Scientist: This nanobody covers a patch of strands, bordered by helices and loops, on an iron-sulfur cluster assembly accessory protein from Armatimonadota.

The target sequence is MSEMTLDRNIETTPSIVTLTPAAISQVRYLLQKKGNPALGLRLGVKGGGCSGLSYVMNLEENPTEKDHTYEVEGVRVFVDKKSATFLEGVTLDYSTRNLLEGGWVWSNPNAARGCGCGTSFTPK

The starting binder is QVQLVESGGGLVRTGGSLRLSCAASGSISSFHLVKWYRQAPGLQREWIATIGSRGLTDYASSVEGRFTGSRENEETVYLYLNNLEPEDTAVYYCEVYDMIRDRSYWGQGTQVTVSS

Modelled complex:
């Protein structure tokens, strides 16, 4: 059977962190407010925090060769390969009901424990 | 709270060099996009450099080739000022953007004075 590479440039890039529609809308708002369409969203983890690892979010201009990169509704997302092992399957949401940490909400099925603040976790 | 401290300014002769630093403390998850500005007396604040955490640095044409930015770590960046001229005399500021709270933080500035 011939291969359907058509992929006519249609290729599913797996999302490492799933962004809800509310999270996507908030990121797009921030990107427009900054006025720099080259910026993308950096998601990652770093050591520290009350539970051992802390989530990282920032706007960054470019990925490096150490990143997985994917795009959701015009938002480029960069996740470094080391962080990706802790973040696969995580959902990032945005809710104006809870403005702790700016309204961002993390749901992480890979965490053995999260802290009460919601911004750090202990990996399995 | 985020605290930003610029340092490294001073008095230097024309042709000299200085290294400015921008160091952040506190909740620093947003210290990945850093911009440098300067403001000479009586003039508007001027953007001069952007330092990304993992991407390219970018410079205003007035300083390109003479100023070089680099990142020491997630809490500290440097701006190397070379071949300074009297027109470079200004207060130099760094700005850090916190996307989580949609807020910019500014330091108090560090004075650079270049004598002829």
């Amino acid at each position: 059977m011939s291969e359907m590479t058509l992929d006519r440039n249609i290729e599913t890039t797996p999302s490492i962190v799933t962004l809800t529609p509310a999270a996507i809308s908030q990121v797009r708002y921030l990107l427009q407010k900054k006025g720099n369409p080259a910026l993308g969203l950096r998601l990652g983890v770093k050591g520290g925090g009350c539970s051992g690892l802390s989530y990282v979010m920032n706007l960054e201009e470019n990925p490096t060769e150490k990143d997985h990169t994917y795009e959701v509704e015009g938002v480029r997302v960069f996740v470094d390969k080391k962080s990706a092992t802790f973040l696969e399957g995580v959902t990032l949401d945005y809710s104006t009901r809870n403005l702790l940490e700016g309204g961002w909400v993390w749901s992480n099925p890979n965490a053995a424990r999260g802290c009460g603040c919601g911004t750090s976790f202990t990996p399995k | 709270q985020v605290q930003l401290v610029e340092s490294g300014g001073g008095l230097v002769r024309t042709g000299g060099s200085l290294r400015l630093s921008c160091a952040a403390s506190g909740s620093i998850s947003s210290f990945h996009l850093v911009k440098w500005y300067r403001q000479a007396p009586g003039l508007q604040r001027e953007w001069i450099a952007t330092i990304g955490s993992r991407g390219l640095t970018d410079y205003a044409s007035s300083v390109e080739g003479r100023f070089t930015g680099s990142r020491e770590n997630e809490e500290t960046v440097y701006l190397y000022l070379n071949n300074l001229e009297p027109e470079d005399t200004a207060v130099y500021y760094c700005e850090v953007y916190d996307m989580i709270r949609d807020r910019s933080y500014w330091g108090q500035g560090t004075q650079v004075t270049v004598s002829s």

Colleague: Structures and outcomes here are computed, not measured. Numbering runs sequentially along each chain, without an antibody scheme.

Scientist: The first candidate changes the binder's His32 to Lys and Asp102 to Gln. Does it have better affinity than the starting design?

Colleague: No, poorer predicted affinity, with no reliable placement. His32 in CDR1 normally rests against target Asn58, while Asp102 in CDR3 touches target Leu30 and forms a salt bridge with Lys33. Neutral glutamine cannot keep that charge pairing, which may contribute.

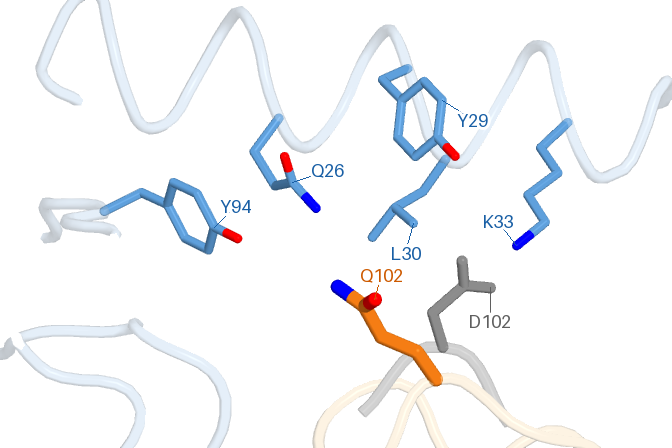
Asp102 to Gln near target Leu30 and Lys33, with the old side chain gray, the new orange and target residues blue. The close-ups each come from a single predicted structure, whose polar contacts are dashed; a bond that most other predictions lack is treated as absent in the text.

Scientist: Would Phe31 to His, Ser53 to Ala and Arg54 to Gly tighten or loosen the grip?

Colleague: Loosen it greatly, in the prediction, leaving the pose uncertain. Phe31 only grazes target Asn58, but in CDR2, Ser53 hydrogen-bonds to target Glu60 and Arg54 pairs with target Asp67. Alanine and glycine can supply neither side-chain interaction.

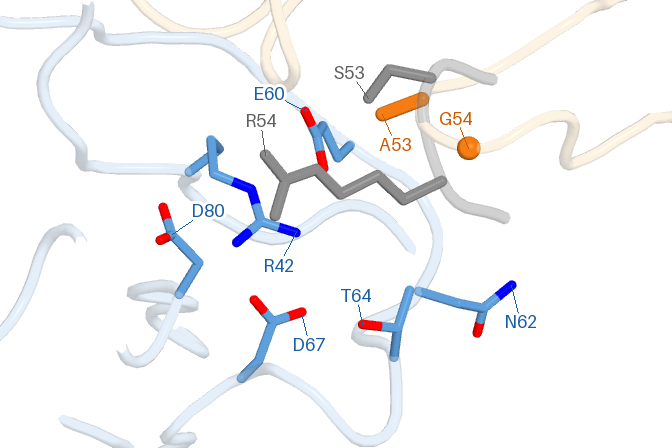
Arg54 to Gly and Ser53 to Ala near target Arg42, Glu60 and Asp67.

Scientist: How would Ser29 to Met and Tyr97 to Asp change the interaction?

Colleague: They are predicted to weaken it, and no dependable pose emerges. Ser29 just brushes target Lys46, whereas Tyr97 lies against target Lys34 and Leu59. Aspartate could attract the lysine, but probably replaces the ring's broad surface poorly.

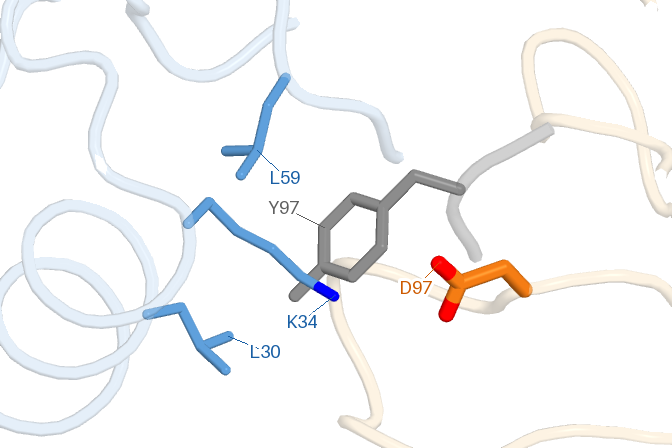
Tyr97 to Asp beside target Leu30, Lys34 and Leu59.

Scientist: Tell me plainly whether Phe31 to Val, Arg54 to Lys and Gly55 to Asp help or harm binding.

Colleague: They harm predicted binding and leave the placement unresolved. Phe31 contributes little contact and Gly55 nothing steady. Lysine keeps Arg54's charge but lacks its flat, multiply hydrogen-bonding tip, so charge alone may not suffice. The neighbouring edits could also be responsible.

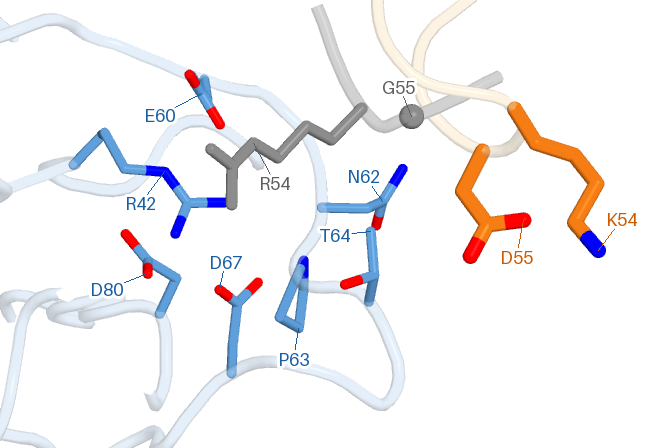
Arg54 to Lys and Gly55 to Asp near target Arg42, Glu60 and Asp67.

Scientist: Comment on whether Thr50 to Lys with Met99 to Gln favours binding.

Colleague: The pair disfavours modelled binding, with no trustworthy pose. Thr50 only skims target Glu61, but Met99 nestles among target Leu41, Met57, Asn58 and Leu59. A polar amide probably suits that largely greasy spot badly.

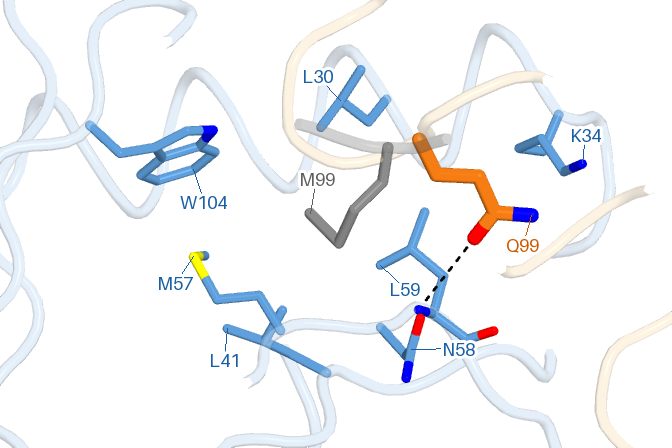
Met99 to Gln among target Leu41, Met57, Asn58 and Leu59.

Scientist: Do Ser29 to Asn and Glu95 to Leu improve affinity?

Colleague: No, predicted affinity is poorer and the docking is uncertain. The original residues make only glancing contact with target Lys46 and Lys34, respectively, so the contacts don't explain the loss.

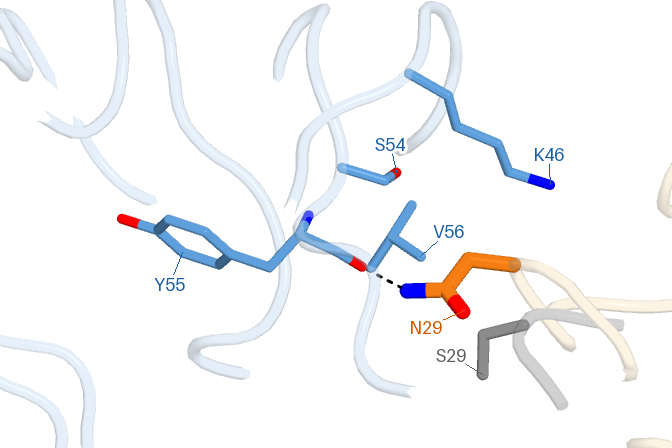
Ser29 to Asn near target Lys46 and Val56.

Scientist: Would Thr50 to Val, Tyr97 to Asn and Arg101 to Lys tighten or loosen the hold?

Colleague: They are expected to loosen it sharply, with no settled pose. Thr50 is marginal, and lysine could in principle keep Arg101's salt bridge to target Glu101. That makes losing Tyr97's ring from target Lys34 and Leu59 a plausible cause.

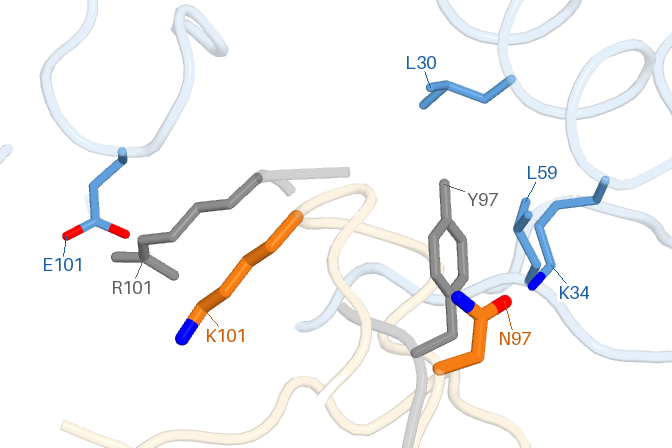
Tyr97 to Asn and Arg101 to Lys near target Lys34, Leu59 and Glu101.

Scientist: What would Arg54 to Phe and Asp102 to Glu do to the interaction?

Colleague: Weaken it, by prediction, and the binder cannot be placed reliably. Phenylalanine removes a like charge beside target Arg42 but sacrifices the bridge to Asp67. Glutamate keeps Asp102's charge, though its extra length may fit poorly by target Lys33.

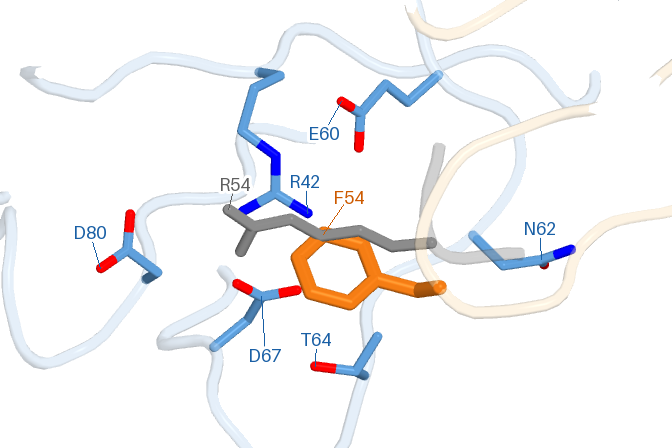
Arg54 to Phe near target Arg42, Glu60 and Asp67.

Scientist: Do Ser30 to Arg and His32 to Tyr help or harm?

Colleague: Neither, really, in the prediction. Position 30 finds no steady partner either way, and the ring at 32 trades target Asn58 for Glu60. Elsewhere, binder Lys35 escapes a like charge at target Lys34, but Arg54 and Ile100 lose some packing, so the effects may cancel. The starting design remains the best design so far.

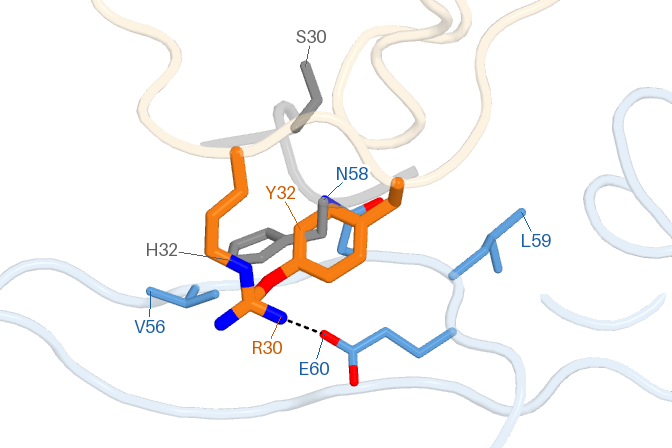
His32 to Tyr and Ser30 to Arg near target Val56, Asn58 and Glu60.

Scientist: Do Phe31 to Leu, Arg54 to Phe and Tyr97 to Ala favour or disfavour binding?

Colleague: They strongly disfavour predicted binding, leaving no credible pose. Beyond altering Phe31's light touch on target Asn58, they remove both the bridge to target Asp67 and the ring against Lys34 and Leu59. Those losses may compound.

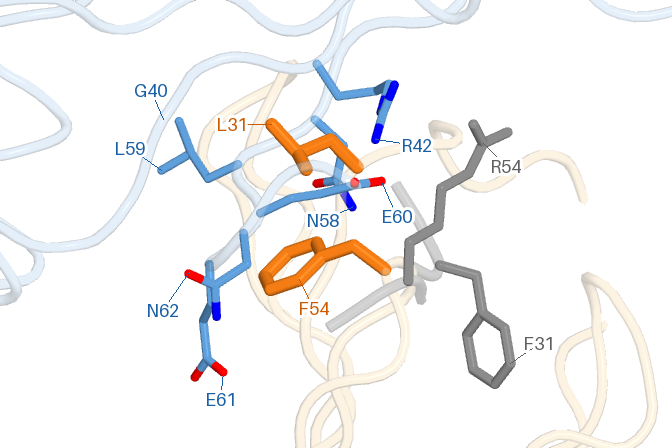
Arg54 to Phe and Phe31 to Leu near target Arg42, Asn58 and Glu60.

Scientist: Do His32 to Tyr, Leu56 to Pro and Arg101 to Tyr give better affinity than the best design so far?

Colleague: Yes, better predicted affinity, so all three carry forward. Tyr32 contacts target Val56 as well as Asn58, while Pro56 gives up a faint contact with target Asn62. Tyr101 replaces the salt bridge with packing against target Glu101 and Gly102. Broader aromatic contact may help, though Tyr32 also appears in the candidate that makes no difference.

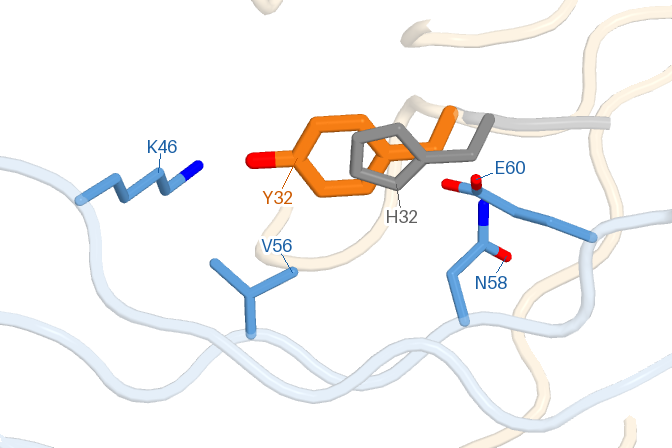
His32 to Tyr beside target Val56 and Asn58.

Scientist: From there, would Ser30 to His, Leu33 to Gln and Asp58 to Arg tighten or loosen the grip?

Colleague: Tighten it greatly, as modelled, making this the best design so far. Binder Asp58 faces a like charge in target Glu61, and arginine turns that repulsion into a salt bridge. Gln33 settles against target Glu60, where Leu33 only grazes Asn58 and Leu59, and His30 stays peripheral. Binder Tyr97 and Met99 gain backbone hydrogen bonds to target Asn58, although Ile100 loses one to Trp104. The charge reversal is an attractive explanation, but it isn't tested alone.

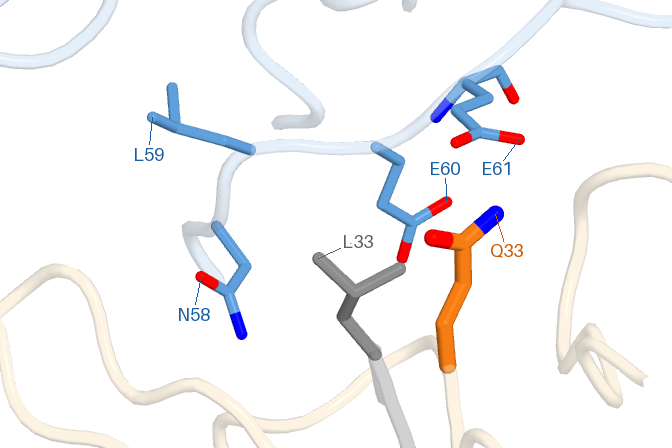
Leu33 to Gln beside target Asn58, Leu59, Glu60 and Glu61.

Scientist: How would Ile28 to Leu and Ile100 to Val change the interaction?

Colleague: They are predicted to strengthen it, and both are kept. Position 28 has no steady target contact before or after, and the smaller Val100 touches the same target residues, Met57, Glu101 and Trp104. The contacts don't reveal why this is better.

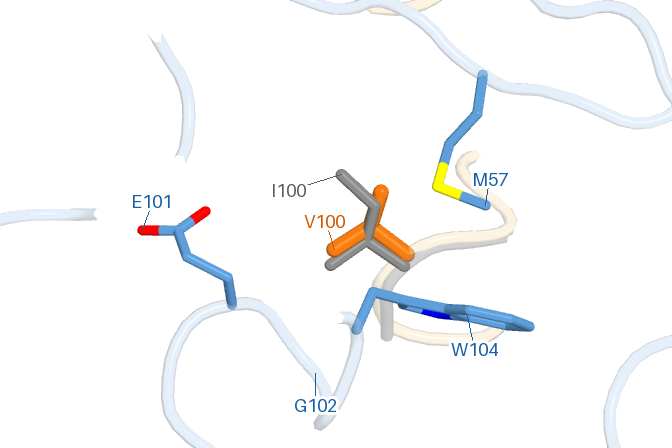
Ile100 to Val beside target Met57, Glu101 and Trp104.

Scientist: Plainly, do Tyr32 to Phe, Tyr97 to Trp and Asp98 to Gly help or harm?

Colleague: They harm predicted binding, and the pose shifts. Phe32 gains target Leu39, Leu59 and a backbone hydrogen bond to Asn58. Trp97 adds target Leu30 but loses its own bond to Asn58, which Gly98 no longer brushes. Meanwhile, binder Gln33 leaves target Glu60 and binder Lys35 loses a salt bridge with Glu61. The new contacts apparently don't repay those losses.

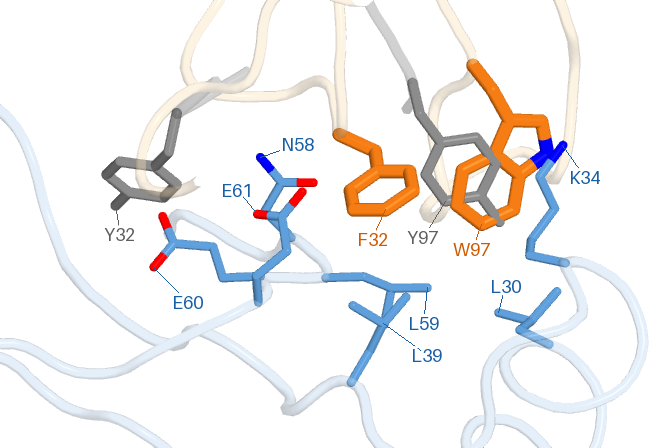
Tyr97 to Trp and Tyr32 to Phe near target Leu30, Lys34, Leu39 and Leu59.

Scientist: Comment on whether His30 to Ser, Gln33 to Pro and Pro56 to Leu favour binding.

Colleague: They strongly disfavour it in the prediction. Position 30 has no stable partner, and Pro33 keeps target Glu60 while adding Asn58. But Pro56 by now rests on target Asn62 and Thr64, whereas leucine only skims that loop. Despite new hydrogen bonds elsewhere, binder Arg54 loses those to target Val45 and Ser83, and Lys35 its bridge to Glu61. Changing prolines may reshape the binder's loops.

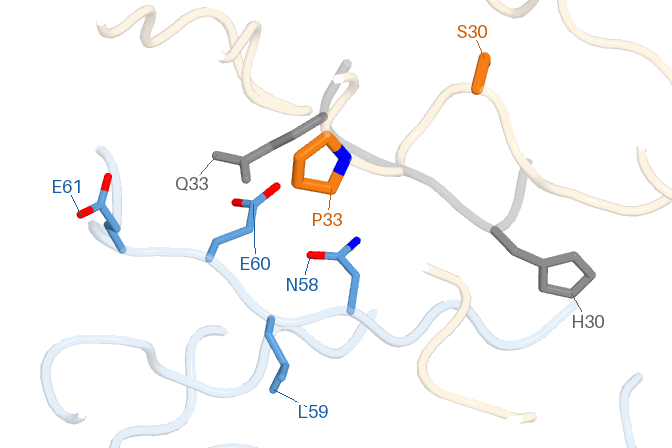
Gln33 to Pro and His30 to Ser near target Asn58, Glu60 and Glu61.

Scientist: Do Arg54 to His, Met99 to Val and Asp102 to Gln raise affinity over the best design so far?

Colleague: No, predicted affinity is far poorer, with no convincing pose. Arg54 now bridges to target Asp80 and hydrogen-bonds to Ser83 and the Val45 backbone, while Met99 extends to target Leu30 and Trp104. The shorter replacements probably cannot reach as far, and Gln102 also forfeits the charge pairing with target Lys33.

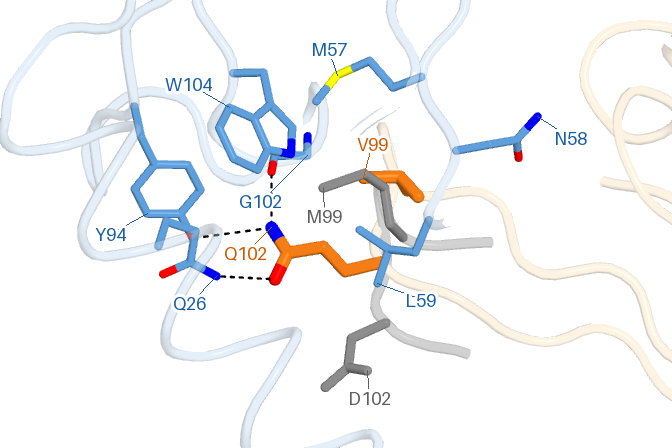
Met99 to Val and Asp102 to Gln near target Met57, Leu59 and Trp104.

Scientist: Would Ser29 to Asp and Asp102 to Trp tighten or loosen the hold?

Colleague: Loosen it severely, by prediction, leaving the placement unclear. Ser29 now sits against target Lys46, which might welcome an acid. However, tryptophan puts uncharged bulk where Asp102 touches target Leu30 and pairs with Lys33, a possible mismatch.

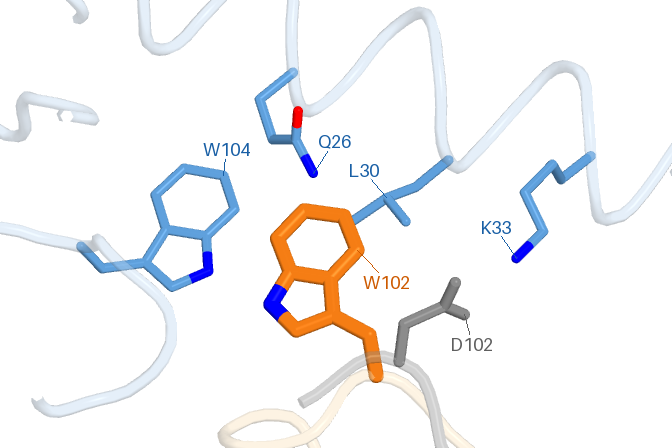
Asp102 to Trp near target Leu30, Lys33 and Trp104.

Scientist: How would Ser29 to Arg and Met99 to Tyr affect the interaction?

Colleague: They are expected to weaken it greatly, with no firm pose. Arginine would bring positive charge toward target Lys46, and a rigid tyrosine may not fit where flexible methionine lies among target Leu41, Met57 and Leu59.

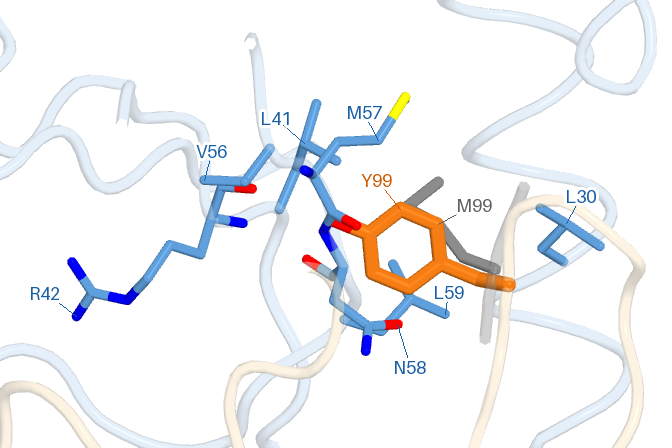
Met99 to Tyr among target Leu30, Leu41, Met57 and Leu59.

Scientist: Which design is best overall?

Colleague: The one carrying Leu28, His30, Tyr32, Gln33, Pro56, Arg58, Val100 and Tyr101. It has a confidently modelled interface and far better predicted binding than the start.

Its sequence is QVQLVESGGGLVRTGGSLRLSCAASGSLSHFYQVKWYRQAPGLQREWIATIGSRGPTRYASSVEGRFTGSRENEETVYLYLNNLEPEDTAVYYCEVYDMVYDRSYWGQGTQVTVSS

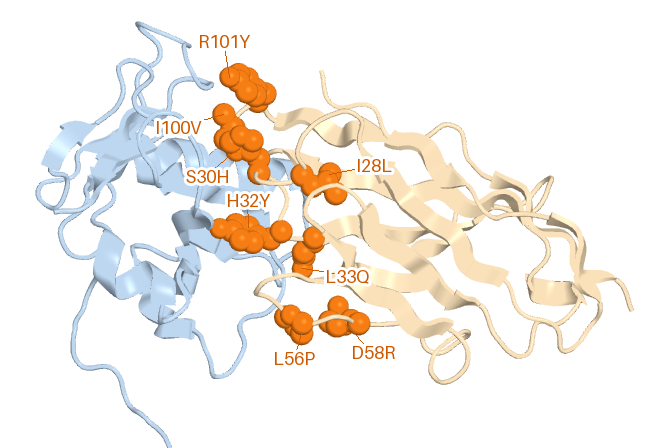
The final complex, with the target pale blue, the binder pale orange and side chains that differ from the start as orange spheres.

Scientist: So what does this target want from a binder?

Colleague: The predictions favor a hydrophobic core with matched charges around it, though grouped edits leave each position's share uncertain. In CDR3, that means flexible Met99 among target Leu41, Met57 and Leu59, Tyr97 against Lys34 and Leu59, and backbone hydrogen bonds from both to Asn58. Compact Val100 lies by target Trp104, aromatic Tyr101 by Glu101 and Gly102, and short, acidic Asp102 by Lys33.

Elsewhere they favor binder Arg54 reaching target Asp80, positive Lys35 and Arg58 facing Glu61, polar Gln33 at Glu60, Pro56 against the Asn62 loop, and small Ser29 by Lys46. They argue against an acid facing target Glu61 and against replacing binder Arg54, Tyr97, Met99 or Asp102, since every candidate that does so is predicted to bind worse, even with similar side chains.